Target, RutC family protein BU371 from Gammaproteobacteria: MNHIIETKDAPKPIGPYSQALKIDNFIILSGQIPIDVISNQIPENIAEQTYLVLKNIKLILVHAKFQVHNIIKTTVFTTDLKKINIINEIYKKFFIDNKSNFPARSCVEVQKLPKNVKIEIEAMAFKK

Starting nanobody, numbered sequentially: QVQLVESGGGLVQAGGSLRLSCAASGFTISDGQVAWYRQAPGKEREWVAAIYLGDRFIKYADSVKGRFTISRDNAKNTVYLQMNSLKPEDTAVYYCYVLKERGYWGQGTQVTVSA

Here is the predicted structure of the unmutated complex.
């Protein structure tokens, strides 16, 4: 049974997609962009953007009764792969702070992302 | 039980200063986004300042930039808002907000700035 997941604590969809879909013990999140739900702004630097993207993922997951450690796959889309060390610093800290192993990951450079952001991350999670 | 309790509000003349405190209990603030909001009579609640990822990212609304300073003391589990050069338009109820896995609000503290 598919359940649409939506929380006001994370950025509202800006297009024709759900924040996430839950199927039994499995959840798939739409790619999150670094909209700061506090200020409703998108910061310019990629480190701050990476933090906000991962925070938005956590807000959606916890609303759906998942934990960060349930994440099994992420896909990182960035417009600047030269900055991967900066992205990894924030990404690593996120999983460590949430007492999680690192999920499987794809990371690719793309020409452009919505709202001219520098990073977008989608996630999939599973719990028994 | 989670509580956020603001203090330090009051009446002050324009040009004066106040320091607001927000003490958290029932959870830690060190891993959250911490913010101050304010709401003037008849207006919507608006964001004022935020601090997150330790003290690495600090942001201010344009209306308070250069006058207000957000900080936190993780050992005391407390966040502060130092408000300098206060103006009558800063008059509002000020709310502490912590965004962790969801949002948590304080009860608010009144700041009144007289002309």

All structures and binding effects described here were computed, and none was measured experimentally.

## Design 1: K59N

K59, in the nanobody's CDR2, formed a salt bridge with target E48. Substituting asparagine was predicted to be neutral, so the starting sequence remained the running best. N59 hydrogen-bonded to E48, suggesting that a neutral polar partner could stand in for the charge. Nearby, binder Y52 left E48 and replaced binder Q33 as the hydrogen-bond partner of target D36.

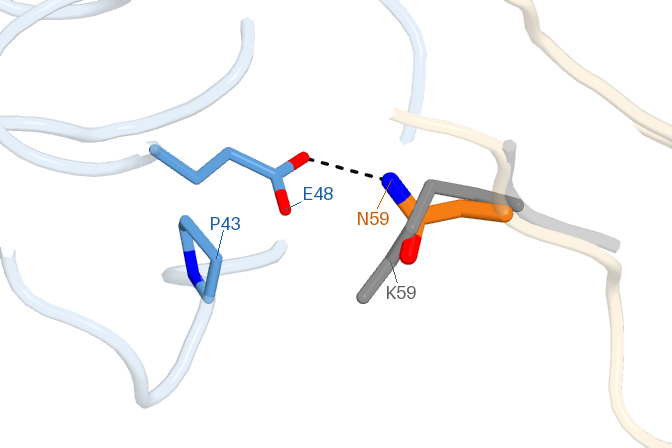
K59N near target P43 and E48, with the old side chain in gray, the new one in orange and target residues in blue. Here and below, any dashes link polar atoms that lie close in one sampled model; the description keeps to bonds found in a majority of the models.

## Design 2: V34A

V34 in CDR1 had no consistent contact with the target. V34A scored below the running best and was dropped. Alanine made no steady contact either, and binder Y52 again moved to target D36. This position usually faces the nanobody core, so the smaller side chain may have left the loop less well supported.

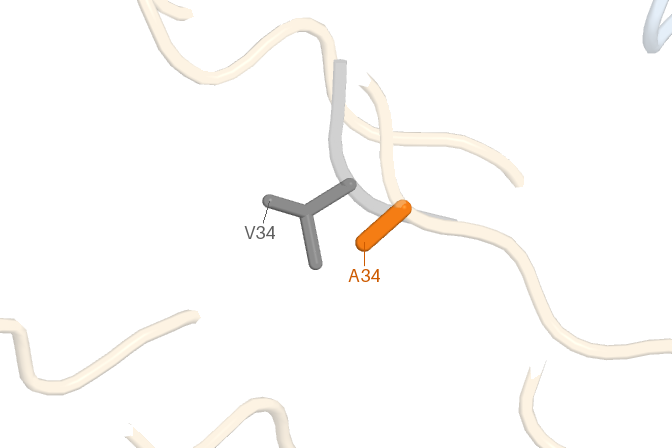
V34A, with no target residue close enough to draw.

## Design 3: Y52W

Binder Y52 in CDR2 hydrogen-bonded to target E48 and lay against Y51 and L52. Tryptophan here was predicted to impair binding severely and was not kept. The complex could not be modelled reliably. Tryptophan is larger and lacks the hydroxyl, either of which could matter in this partly polar site.

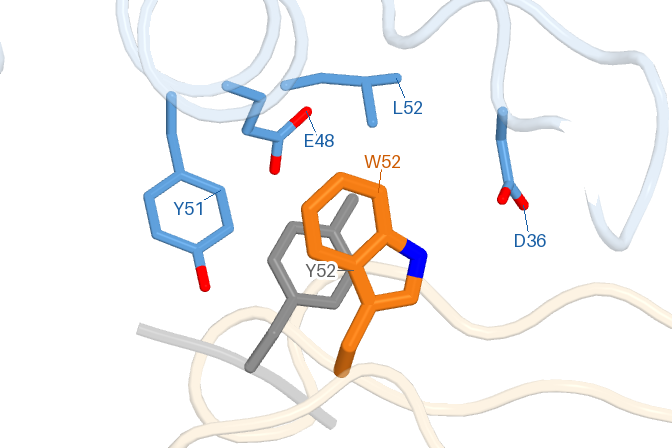
Y52W among target D36, E48, Y51 and L52.

## Design 4: Q33R and E101D

Q33 in CDR1 hydrogen-bonded to target D36 and touched I38 and Y51, while E101 in CDR3 rested against target V62. The pair was predicted to weaken binding and was discarded. R33 formed a salt bridge with D36 and contacted target I38 and L52, but the shorter D101 only grazed target L59 and V62. The new charge pair did not ensure a gain, though neither substitution can be blamed individually.

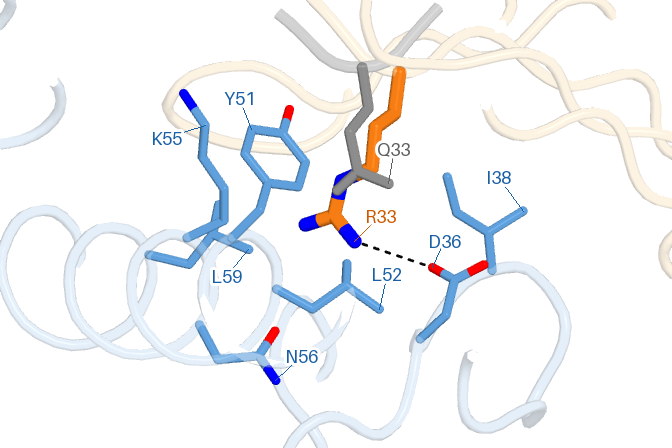
Q33R with surrounding target residues, including D36, I38, Y51, L52 and K55.

## Design 5: G103D

G103 in CDR3 made only glancing contact with target D9. G103D scored far below the running best and was rejected. No dependable binding arrangement emerged. Aspartate may have been repelled by D9, or the loop may have needed glycine's backbone freedom.

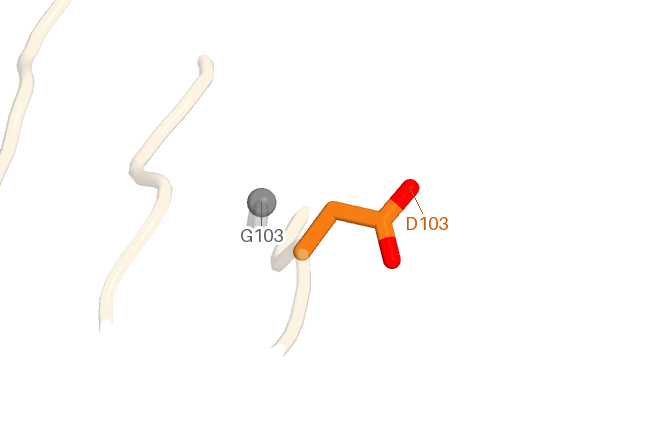
G103D, with no target residue within drawing range.

## Design 6: G32K

G32 in CDR1 sat just within reach of target Y51 and K55. Lysine was predicted to be very harmful, and glycine stayed. The nanobody's placement became uncertain, plausibly because a long, positive side chain crowded the surface and approached the like charge of K55.

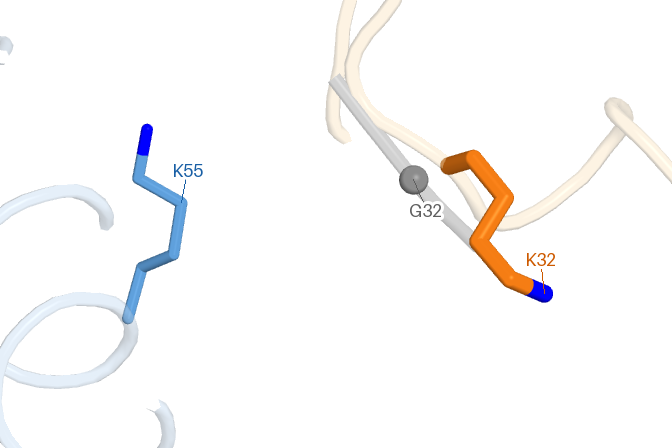
G32K beside target K55.

## Design 7: Y97N

Binder Y97 in CDR3 was one of several residues surrounding target I38. Y97N was predicted to be strongly deleterious and went no further. The model gave no trustworthy complex. A small polar amide would probably cover isoleucine poorly compared with an aromatic ring.

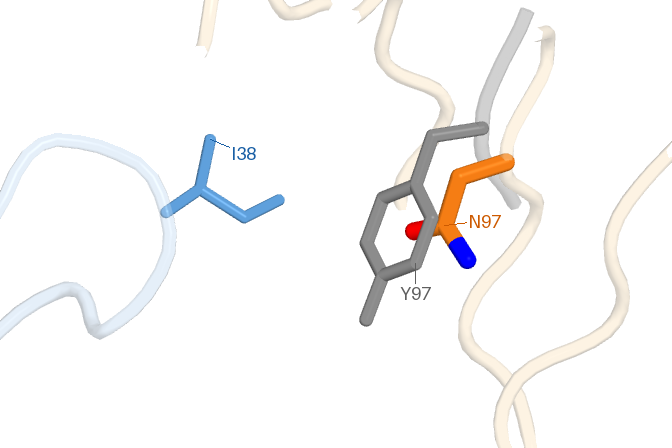
Y97N next to target I38.

## Design 8: F57I and Y97F

F57 in CDR2 lay against target A47 and E48, and binder Y97 against target I38. Together, these substitutions were predicted to impair binding, leaving the running best unchanged. F97 still touched I38, while I57 retained E48 but lost A47. Reduced coverage of that helix is a possible cause, but the missing tyrosine hydroxyl could also have contributed.

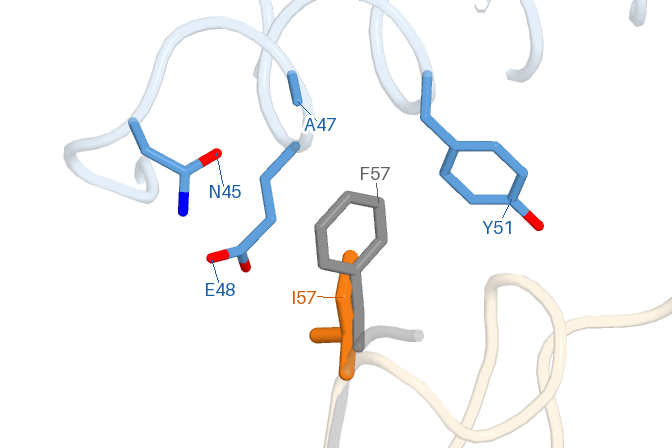
F57I near target N45, A47, E48 and Y51.

## Design 9: E101W

E101 in CDR3 leaned on target V62. Replacing it with tryptophan was predicted to weaken binding greatly, so glutamate was retained. There was no reliable structure to inspect. The bulky ring may not have fitted, or the acid may have been useful near target K58.

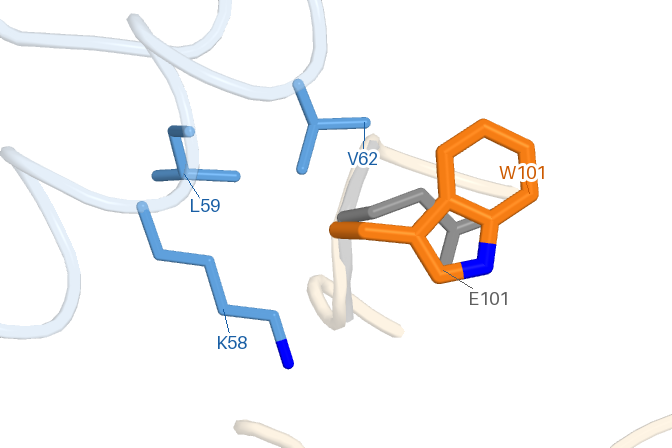
E101W near target K58, L59 and V62.

## Design 10: A35F

A35 in CDR1 touched target I38 with its methyl group. A35F scored well below the running best and was set aside. The binding arrangement could no longer be predicted with confidence. Phenylalanine probably filled space that I38 itself needed.

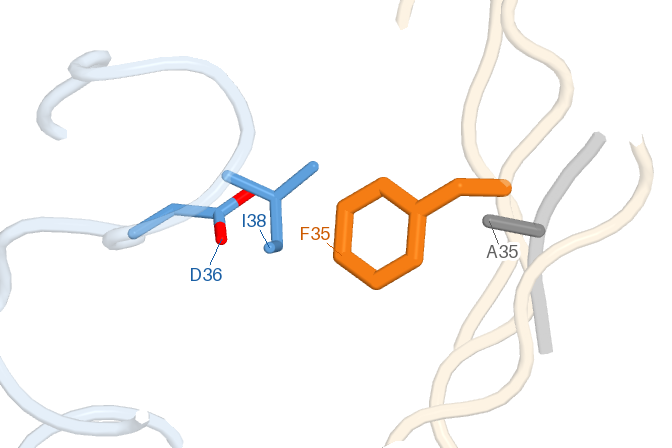
A35F beside target D36 and I38.

## Design 11: R56M and E101L

R56 in CDR2 formed a salt bridge with target E89, and binder E101 contacted target V62. The double substitution was predicted to be highly deleterious and was not carried forward. It yielded no credible complex. Losing the salt bridge could explain this, but so could replacing E101, which had also fared poorly in design 9.

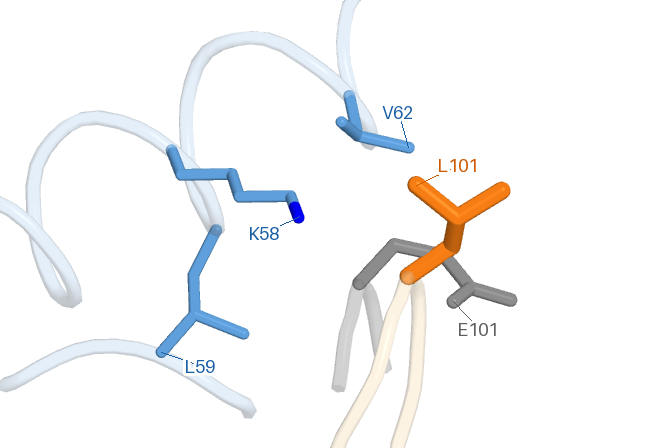
E101L near target K58, L59 and V62, with the variant overlaid on the earlier design's pose.

## Design 12: D31Q and F57Y

D31 in CDR1 brushed target K55, while binder F57 covered target A47 and E48. This combination scored far below the running best and was abandoned. The nanobody could not be placed reliably. Removing a negative charge near K55 or adding a hydroxyl to a snugly seated ring might have been responsible, but the two were not tested separately.

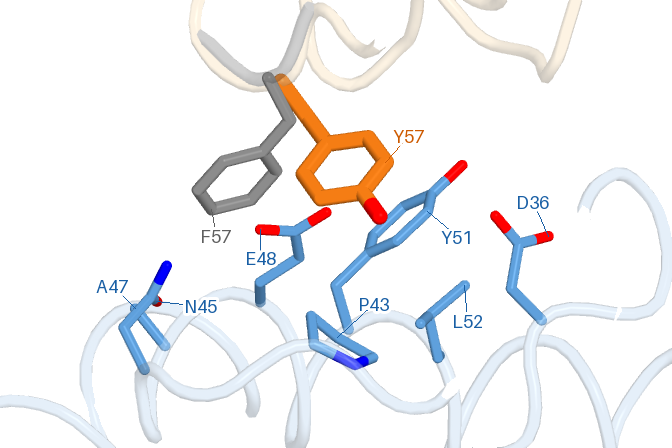
F57Y near target residues including A47, E48 and Y51, with the variant overlaid on the earlier design's pose.

## Design 13: D55G

Binder D55 in CDR2 had no lasting contact with the target. D55G was predicted to improve binding and became the running best. Glycine made no steady contact either. Binder Y52 traded target E48 for D36 and I38, displacing the hydrogen bond from binder Q33, but the same shift had brought no benefit in design 1. The contacts therefore do not explain the gain; glycine may have eased the CDR2 turn.

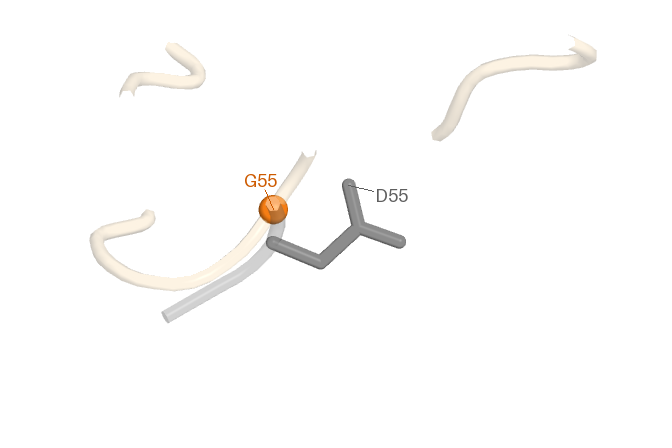
D55G, with no target residue near enough to show.

## Design 14: L53A

In the new running best, L53 in CDR2 touched target Y51. Trimming it to alanine was predicted to be beneficial, and L53A joined D55G in the running best. A53 kept the Y51 contact, and no others changed. Leucine's branched shape may have fitted awkwardly, although the contacts offer no clear reason.

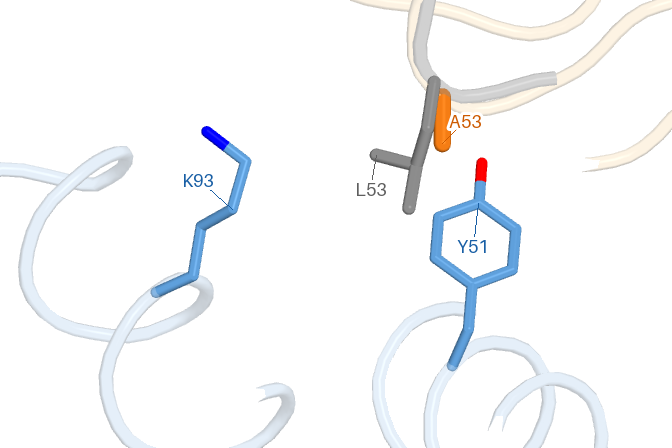
L53A near target Y51 and K93.

## Design 15: Q33D

By this point, binder Q33 lay against target Y51 and K55. Q33D was predicted to be harmless but no better, so it was not adopted. D33 hydrogen-bonded to Y51, formed a salt bridge with K55 and touched target I38. Meanwhile, binder Y52 lost contact with target I38 and L52, and binder A53 with Y51, perhaps cancelling the polar gains.

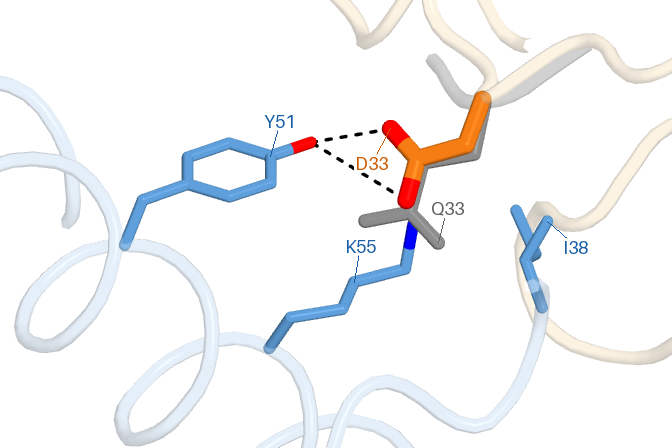
Q33D among target I38, Y51 and K55.

## Design 16: V34A

Binder V34, still without a steady target contact, was changed to alanine again, now alongside D55G and L53A. The design scored far below the running best and was discarded. A34 remained out of regular contact, and a salt bridge that binder K59 had by then formed with target D36 disappeared. A penalty in both backgrounds fits the idea that valine supported the binding surface from within.

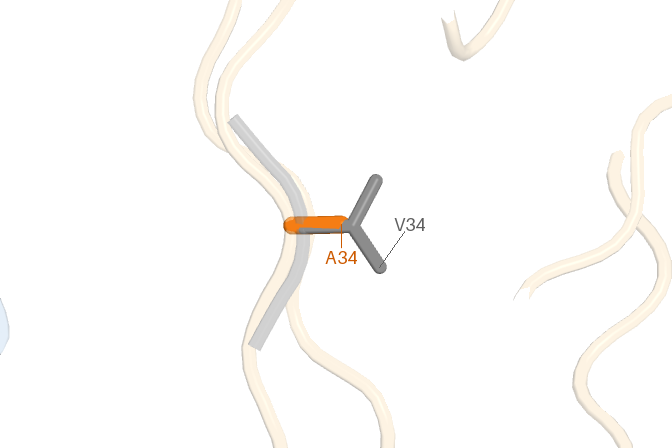
V34A in the later background, with no target residue close enough to draw.

## Design 17: Q33D and A53F

Binder Q33 touched target Y51 and K55, and binder A53 touched Y51. Substituting both was predicted to strengthen binding, and this design became the running best. D33 again bonded to Y51 and K55, while F53 extended from Y51 to target I90, K93 and F94. Binder A35 lost its contact with target I38.

Since Q33D alone had been neutral in this background, A53F probably drove the gain, possibly in cooperation with D33. A flat ring may have suited this largely hydrophobic patch in a way that branched leucine had not.

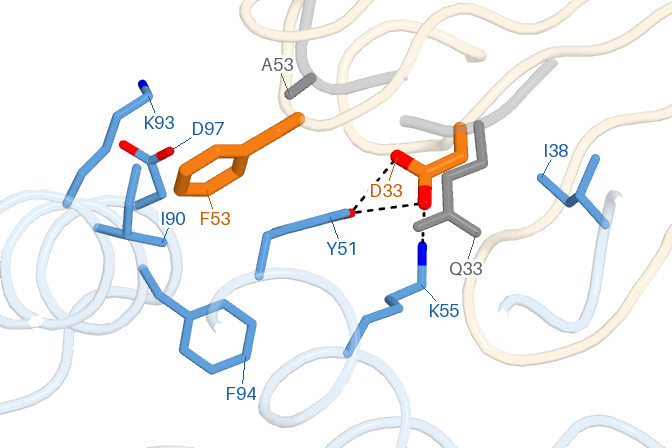
Q33D and A53F with nearby target residues, including Y51, K55, I90, K93 and F94.

## What the predictions favor

The best design overall was design 17, carrying Q33D, L53F and D55G relative to the start, and it scored far above the starting nanobody.

Final sequence: QVQLVESGGGLVQAGGSLRLSCAASGFTISDGDVAWYRQAPGKEREWVAAIYFGGRFIKYADSVKGRFTISRDNAKNTVYLQMNSLKPEDTAVYYCYVLKERGYWGQGTQVTVSA

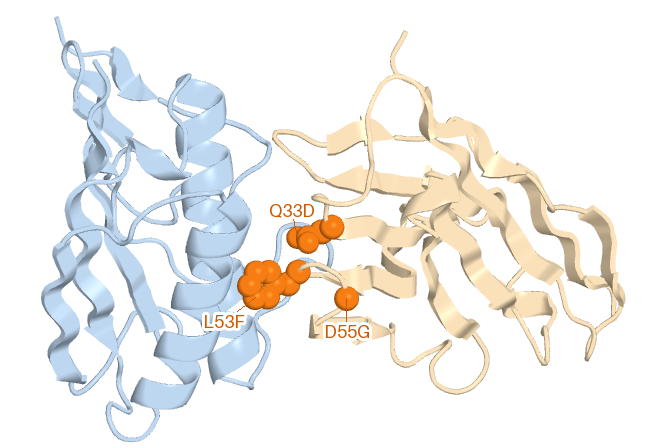
The final complex, with the target in pale blue, the binder in pale orange and side chains that differ from the start as orange spheres.

The predictions favored aromatic coverage of the target's helices. Binder Y52, F53 and F57 gathered around target Y51, with F53 reaching the I90, K93 and F94 patch and F57 covering A47 and E48. Y52 also hydrogen-bonded to target D36. On the target's loop, I38 was held by binder Y52, L99 and the framework residues Y37 and W47, with Y37 hydrogen-bonding to its backbone.

Complementary charges accompanied this packing: binder D33 paired with target K55, R56 with target E89, and K59 with target E48, where asparagine served about equally well. In CDR3, L99 hydrogen-bonded to K55 through the backbone and touched target L59, while E101 rested on target V62.

The predictions also favored glycine at binder positions 32, 55 and 103, valine at 34, alanine at 35 and tyrosine at 97, even though these made little or no target contact in the final model. They argued against extra bulk at binder positions 35, 52 and 101, and against assuming that a new salt bridge alone will improve a design.